Engineer: The target is bacterial 50S ribosomal protein L30, part of the large ribosomal subunit. Its site is awkward: flexible loops rich in arginine and lysine, a few exposed greasy side chains, a glycine with no side chain to grip, and one acid among the bases. A binder has to balance charge, fill small greasy patches and hydrogen-bond to bare backbone. Here are the two chains.

Target: MAVKKKTEYPKIKIKLVKSLIGRSDRQQATVKGLGLRKINSEVIREKRPEILGMIRKIEFMLQVEEVGNDQSK
Starting minibinder: SEEEERFKRYKKLLSEAQDEGENPKNEEEDIIFAFKKISEKLGSAEKALNVVETVFKFELEQYKKEDPEEYEEAKKENDKILKKAKEIVKNQ

The predicted pose of the binder on its target:
């Protein structure tokens, strides 16, 4: 039985606005897990619960914006 | 160990100083701002330099193990930032 619907999660743009330098090991691992490296770098991720949980842990280091399919036009 | 405890203490001091500022344009501006804040708090640019050097040393060791492709770039950046901080210390 398919447990999850094929419904797409909305996408979010995540931007790093604070440096990794000097942050705790856990914070650095979370930033790297999102795919971020340098100040002002951005990634597009699905708005999945696990991604939201990672964002919450380091919210002060990030700027997050919902990205609808409208921007892909 | 005593060195690990010092590193943890210095990481915390650095991160707190970083958080006093607005969002930096890049890593150099971030660390130089934090360095100056720590200098003010401790009354010594030499002590602030030691904080930054210690954190850079430990974090570069981690890059060497975990992300060797980025190690060389990180080392270059860290050396540039340290040179600038050392110039500020000399002008004290």

Analyst: Everything here is computed, not measured: the structures are models, and each binding effect is a model's judgement of the interface. Whether any of these proteins really binds is unknown.

In the starting model, binder helix 1 runs along target G22 to D25, with K11 and D19 pairing with charges there. Binder E27, I31, F56 and E59 surround target I21, and E70 and E77 on helix 4 reach target R37 and K38. This is the first parent sequence.

Engineer: Take K11E/E70D. Binder K11 packs against target G22, hydrogen-bonds to the backbone of R23 and pairs with D25; binder E70 pairs with target R37. Does the double substitution raise, lower or preserve binding?

Analyst: It lowers it, by a large predicted margin. The model finds no trustworthy placement for either new side chain, so there are no new contacts to read. E11 would put a negative charge near target D25, a likely problem, but this design alone can't separate the two changes.

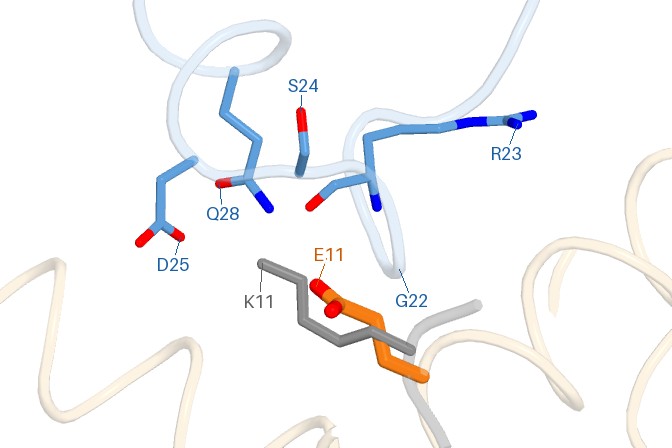
Close-up of K11E, with the old side chain gray, the new one orange and target residues G22, R23, S24, D25 and Q28 blue. Dashes in these pictures mark polar contacts in a single prediction; the text follows the consensus of the predictions, so the two can differ.

Engineer: The parent sequence stands, then. V55 on binder helix 3 only grazes target G22. Statement: V55H would impair recognition of the target. True?

Analyst: True, recognition is predicted to be strongly impaired. The pose is too uncertain to show what H55 touches. Histidine is bulkier and more polar than valine, which may not suit this spot.

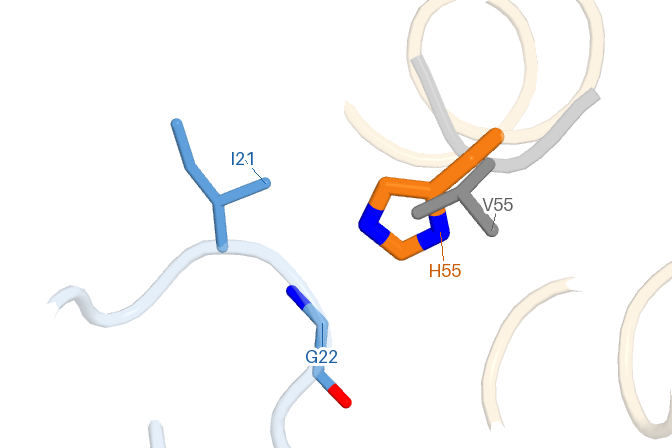
Close-up of V55H beside target residues I21 and G22.

Engineer: Binder E59 packs on target I21 and hydrogen-bonds to the backbone of G22 and to Q28. True or false: E59W strengthens binding to the target.

Analyst: False; the prediction is weaker binding. W59 covers target L20, I21 and Q28, but both of E59's hydrogen bonds go. So do K11's bond to the R23 backbone and E27's packing on I21. Added aromatic surface probably doesn't repay the lost polar contacts.

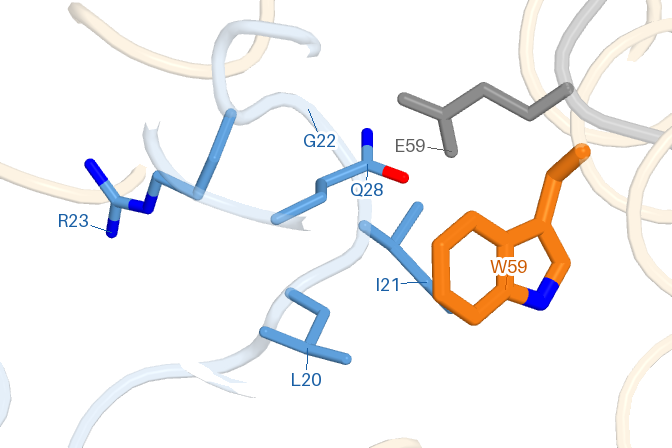
Close-up of E59W with target residues L20, I21, G22, R23 and Q28.

Engineer: Still the same parent. What about E70D alone, given that E70 pairs with target R37? Raised, lowered or preserved?

Analyst: Preserved, as far as the model can tell. D70 makes no steady contact with the target, probably because aspartate is shorter, yet the loss costs almost nothing. That also makes K11E the likelier source of the damage in the first design.

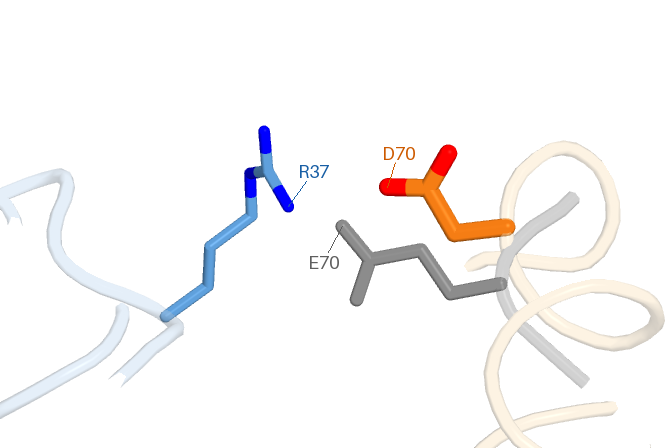
Close-up of E70D beside target residue R37.

Engineer: The parent is unchanged. Now E59Q/E70R: E59 has the I21, G22 and Q28 contacts, and E70 has the R37 pairing. Would this pair impair recognition?

Analyst: Yes, the model expects impaired recognition. Q59 just brushes target I21, while R70 lies lightly against K32, L36 and R37. K11's bond to the R23 backbone and E77's pairing with K38 also vanish. R70 brings positive charge to a basic patch, which is probably unhelpful, but the two substitutions can't be told apart here.

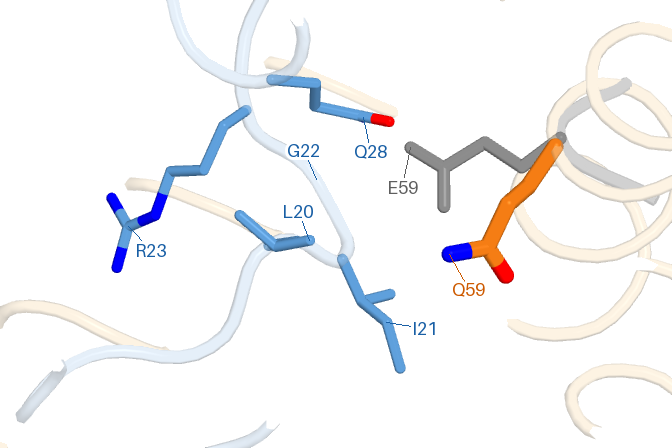
Close-up of E59Q with target residues L20, I21, G22, R23 and Q28.

Engineer: Same parent again. Binder S15 lightly touches target G22 and R23. True or false: S15H strengthens binding.

Analyst: False; binding is predicted to get much weaker. No reliable pose emerges, so H15's contacts are unknown. Its larger ring may crowd a place where serine fits.

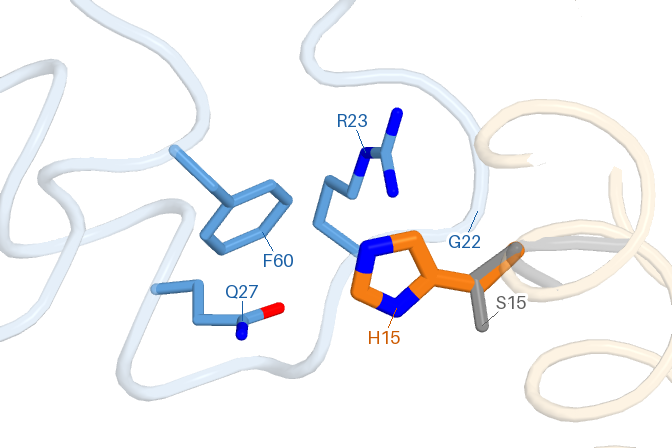
Close-up of S15H, the variant laid onto the earlier design's pose, with target residues G22, R23, Q27 and F60.

Engineer: Then go smaller at that position, from the same parent. Does S15G raise, lower or preserve binding?

Analyst: It lowers it, again by a large predicted margin. G15 grazes the same two target residues. Elsewhere, E27 gains a hydrogen bond to S19 and E73 packs on K38, but E27 loses its bond to the I39 backbone, and both E27 and E59 lose their packing on I21. Glycine makes helices more flexible, which might disturb these neighbours; the local contacts don't explain the drop.

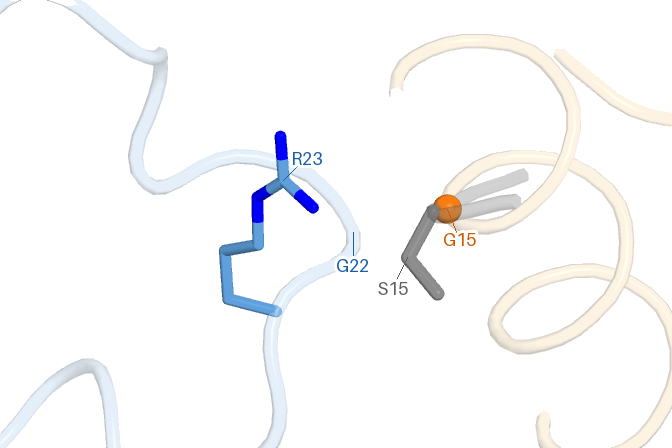
Close-up of S15G beside target residues G22 and R23.

Engineer: Back to binder K11, with its G22 packing, R23 backbone bond and D25 pairing. Statement: K11M would impair recognition. True?

Analyst: True, recognition is predicted to be impaired. M11 still packs on target G22 and now R23, but the hydrogen bond and salt bridge are gone. An uncharged side chain can't pair with D25, which likely accounts for the loss.

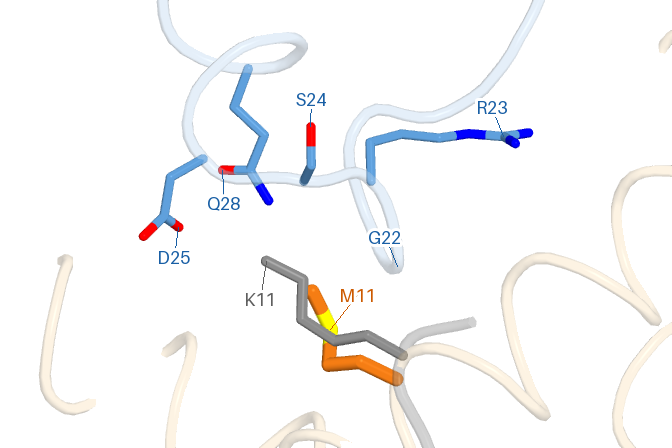
Close-up of K11M with target residues G22, R23, S24, D25 and Q28.

Engineer: The parent holds. Next is K11R/I31V, where K11 has those same contacts and I31 packs on target I21. True or false: this strengthens binding.

Analyst: True, binding is predicted to improve, and this design becomes the parent sequence. R11 packs on target G22, R23 and S24 and keeps the D25 salt bridge, while V31 still packs on I21. Arginine's broader charged group may suit this stretch, though the gain belongs to the pair.

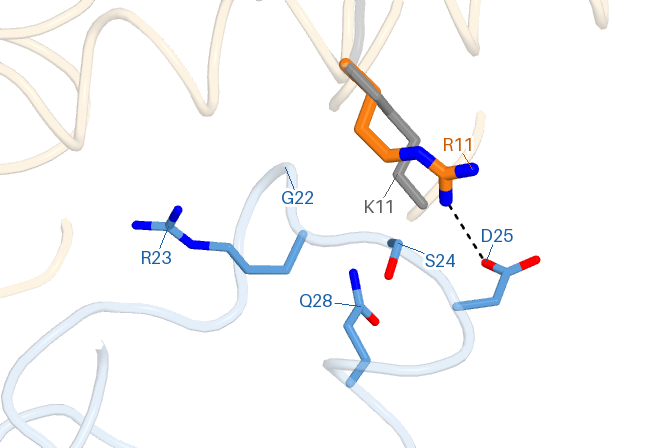
Close-up of K11R with target residues G22, R23, S24, D25 and Q28.

Engineer: With R11 and V31 in place, S15 still only skims target G22 and R23. Does S15H now raise, lower or preserve binding?

Analyst: It lowers it, by a large predicted margin. This time the pose is readable: H15 hydrogen-bonds to the G22 backbone and packs on R23. Those contacts look favourable, so they don't explain the result.

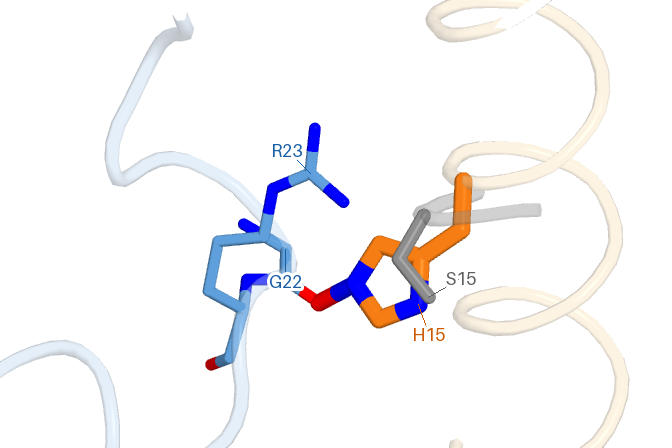
Close-up of S15H in the R11/V31 background, with target residues G22 and R23.

Engineer: So R11/V31 remains the parent. Binder D30 hydrogen-bonds to target S19. Statement: D30E would impair recognition. True?

Analyst: Not true; recognition is predicted to improve, and D30E joins the parent sequence. E30 hydrogen-bonds to both the side chain and backbone of S19, packs on S19 and I39, and forms a salt bridge with R23. The longer acid probably reaches more of the site.

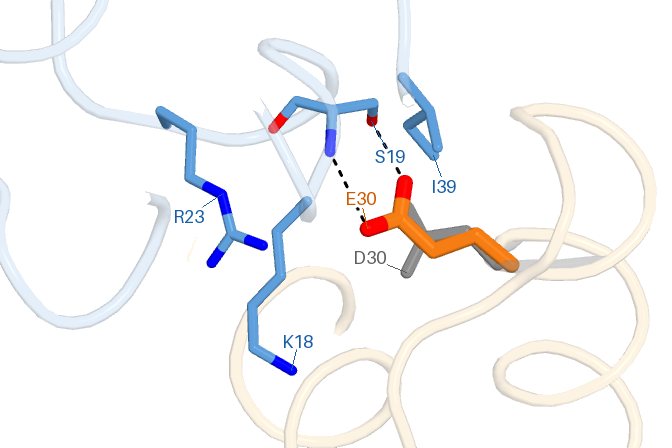
Close-up of D30E with target residues K18, S19, R23 and I39.

Engineer: In this parent, binder E70 packs on and pairs with target R37, and E73 pairs with it too. True or false: E70D/E73P strengthens binding.

Analyst: False; predicted binding is essentially unchanged. Neither D70 nor P73 holds a steady contact. Other binder residues gain some: the G21 backbone bonds to target K18, E27 pairs with K38, and D67 pairs with K32. These may offset the loss.

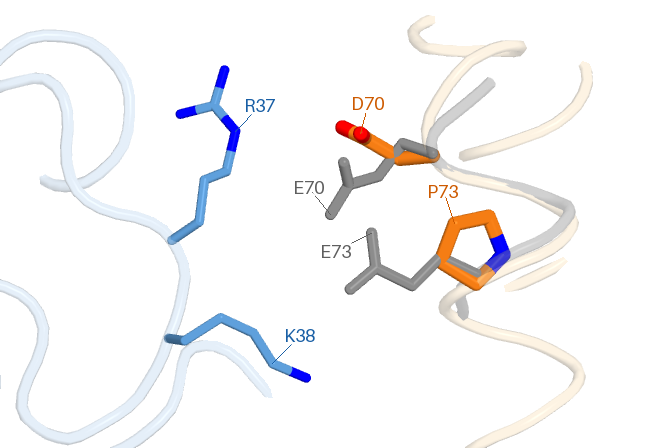
Close-up of E70D/E73P beside target residues R37 and K38.

Engineer: No change of parent. Binder E27 packs on target S19, I21 and I39 and hydrogen-bonds to the I39 backbone. Does E27D raise, lower or preserve binding?

Analyst: It lowers it, with a large predicted loss. The binder settles in a different pose, where D27 pairs with target K18 and R23 and packs on K18 and F60. The charge is kept, so the shorter reach is the likely trouble.

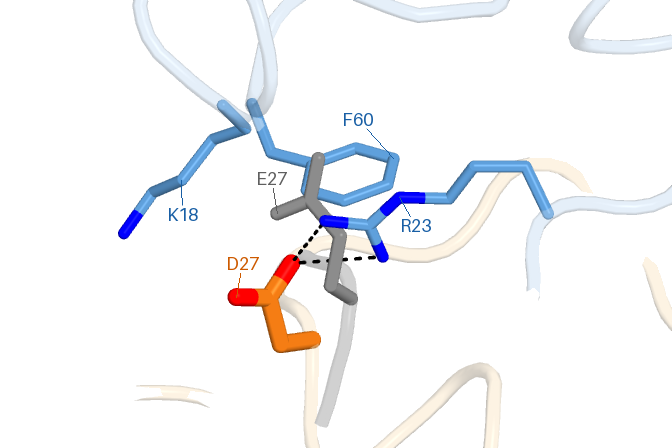
Close-up of E27D, the old binder laid onto the new pose, with target residues K18, R23 and F60.

Engineer: The parent keeps E27. Binder L14 barely meets target I21. Statement: L14D would impair recognition. True?

Analyst: True, and the predicted impairment is large. The model gives no dependable position for D14. Swapping a greasy side chain for a charged one beside I21 is probably unfavourable.

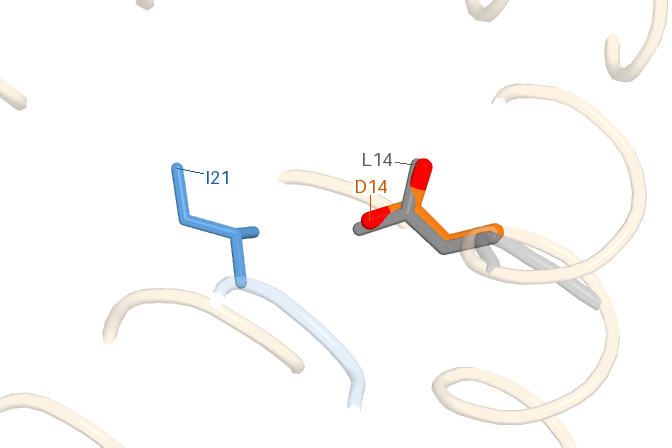
Close-up of L14D, the variant laid onto the earlier design's pose, with target residue I21.

Engineer: A milder change there, then, in L14M/D19Y. L14 has that faint I21 contact; D19 pairs with target R23 and packs on F60. True or false: this strengthens binding.

Analyst: False; binding is predicted to be far weaker. Neither M14 nor Y19 can be placed with confidence. Y19 removes a negative charge facing R23, a plausible cost, but the design doesn't show which substitution matters more.

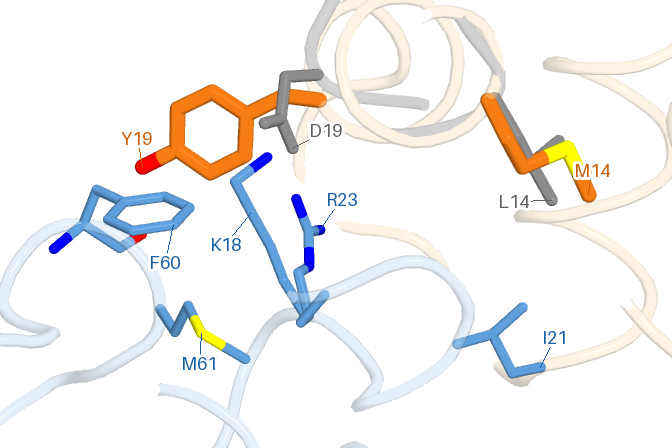
Close-up of L14M/D19Y, the variant laid onto the earlier design's pose, with target residues K18, I21, R23, F60 and M61.

Engineer: Same parent. R11 packs on target G22, bonds to the R23 backbone and pairs with D25, while S15 packs on R23. Does R11K/S15L raise, lower or preserve binding?

Analyst: It lowers it, by a large predicted margin. K11 keeps only its G22 packing; L15 packs on G22 and R23. N23's packing on V17 and E30's salt bridge with R23 also disappear. The lost polar contacts probably outweigh L15's added greasy surface, but the two changes stay entangled.

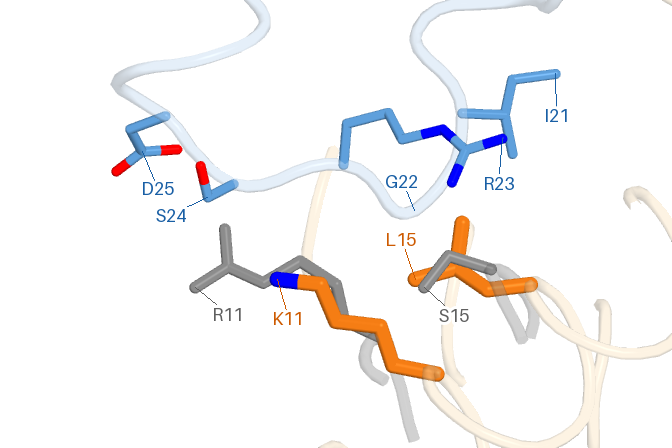
Close-up of R11K/S15L with target residues I21, G22, R23, S24 and D25.

Engineer: The parent still carries E30, with its S19 bonds, its S19 and I39 packing and its R23 salt bridge. Statement: E30T would impair recognition. True?

Analyst: True, recognition is predicted to be badly impaired. T30 only packs on target S19, although E27 gains a hydrogen bond to S19. Threonine is short and uncharged, so it can't replace the pairing with R23.

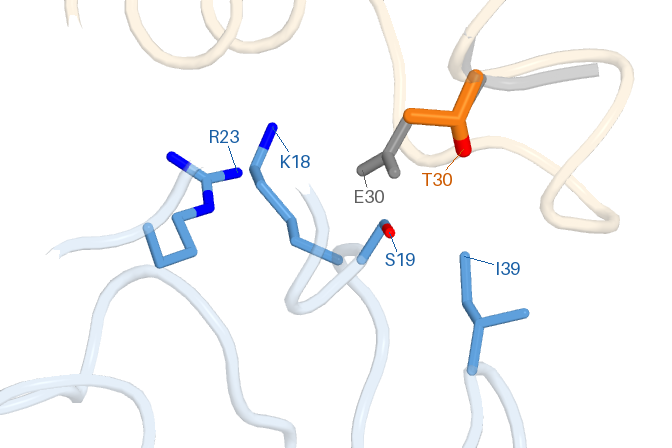
Close-up of E30T with target residues K18, S19, R23 and I39.

Engineer: E30 stays. Binder Q18 hydrogen-bonds to the backbone of target I21. True or false: Q18R strengthens binding.

Analyst: False; the prediction is much weaker binding. The pose shifts, and R18 bonds to the G22 backbone instead, close to target R23. Two positive charges side by side likely repel.

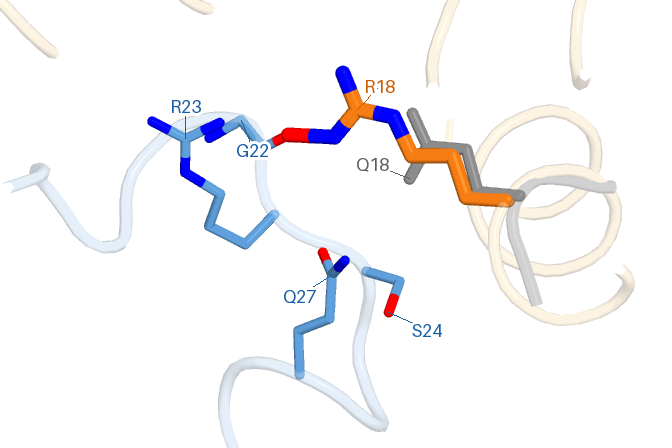
Close-up of Q18R, the old binder laid onto the new pose, with target residues G22, R23, S24 and Q27.

Engineer: From the same parent, R11K/Q18A. R11 has its G22, R23 and D25 contacts, and Q18 its I21 backbone bond. Raised, lowered or preserved?

Analyst: Lowered, again by a large predicted margin. Neither residue has a reliable modelled position. Alanine can't make Q18's side-chain hydrogen bond, a probable cost, but R11K may contribute as well.

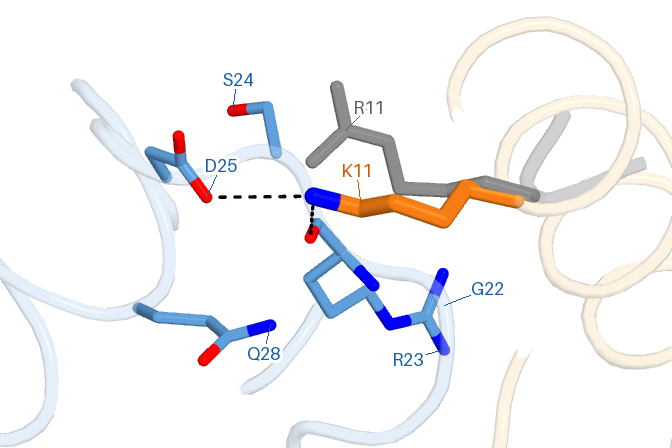
Close-up of R11K with target residues G22, R23, S24, D25 and Q28.

Engineer: Which sequence is best overall?

Analyst: The parent carrying K11R, D30E and I31V, predicted to bind far better than the starting design.

Best design: SEEEERFKRYRKLLSEAQDEGENPKNEEEEVIFAFKKISEKLGSAEKALNVVETVFKFELEQYKKEDPEEYEEAKKENDKILKKAKEIVKNQ

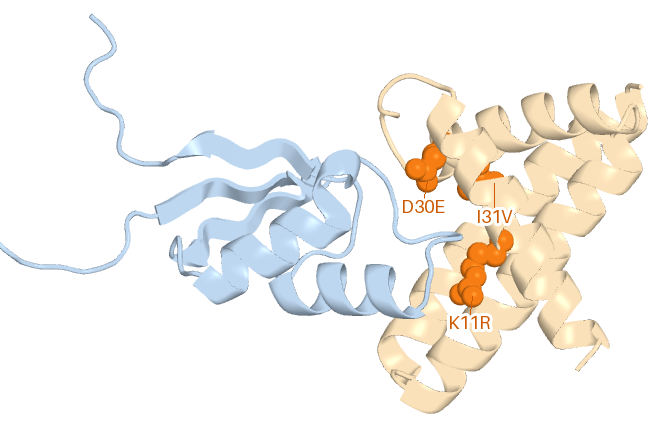
The whole final complex, target pale blue and binder pale orange, with side chains that differ from the start as orange spheres.

Engineer: What does this target want from a binder?

Analyst: The predictions favor a positive side chain at binder position 11, facing target D25 and the R23 backbone. Methionine is worse and glutamate probably is too; arginine is in the best design, though its gain arrived together with I31V.

At position 30 they favor a long acid that reaches S19 and R23: glutamate over aspartate, and both over threonine. Position 27 also wants glutamate, since aspartate shifts the pose. At 59, glutamate's polar contacts are worth more than tryptophan's surface.

Position 18 favors a neutral side chain that can hydrogen-bond, as glutamine does. Arginine is poor there, and alanine is suspect but untested alone. Keep serine at 15, where glycine and histidine both fail in the model for reasons the contacts leave unclear. Keep valine at 55 and a greasy residue at 14, where aspartate does badly.

Position 70 is tolerant: its salt bridge with R37 can go at little predicted cost. Above all, avoid adding positive charge beside the target's arginines, and don't judge a substitution by its new contacts alone.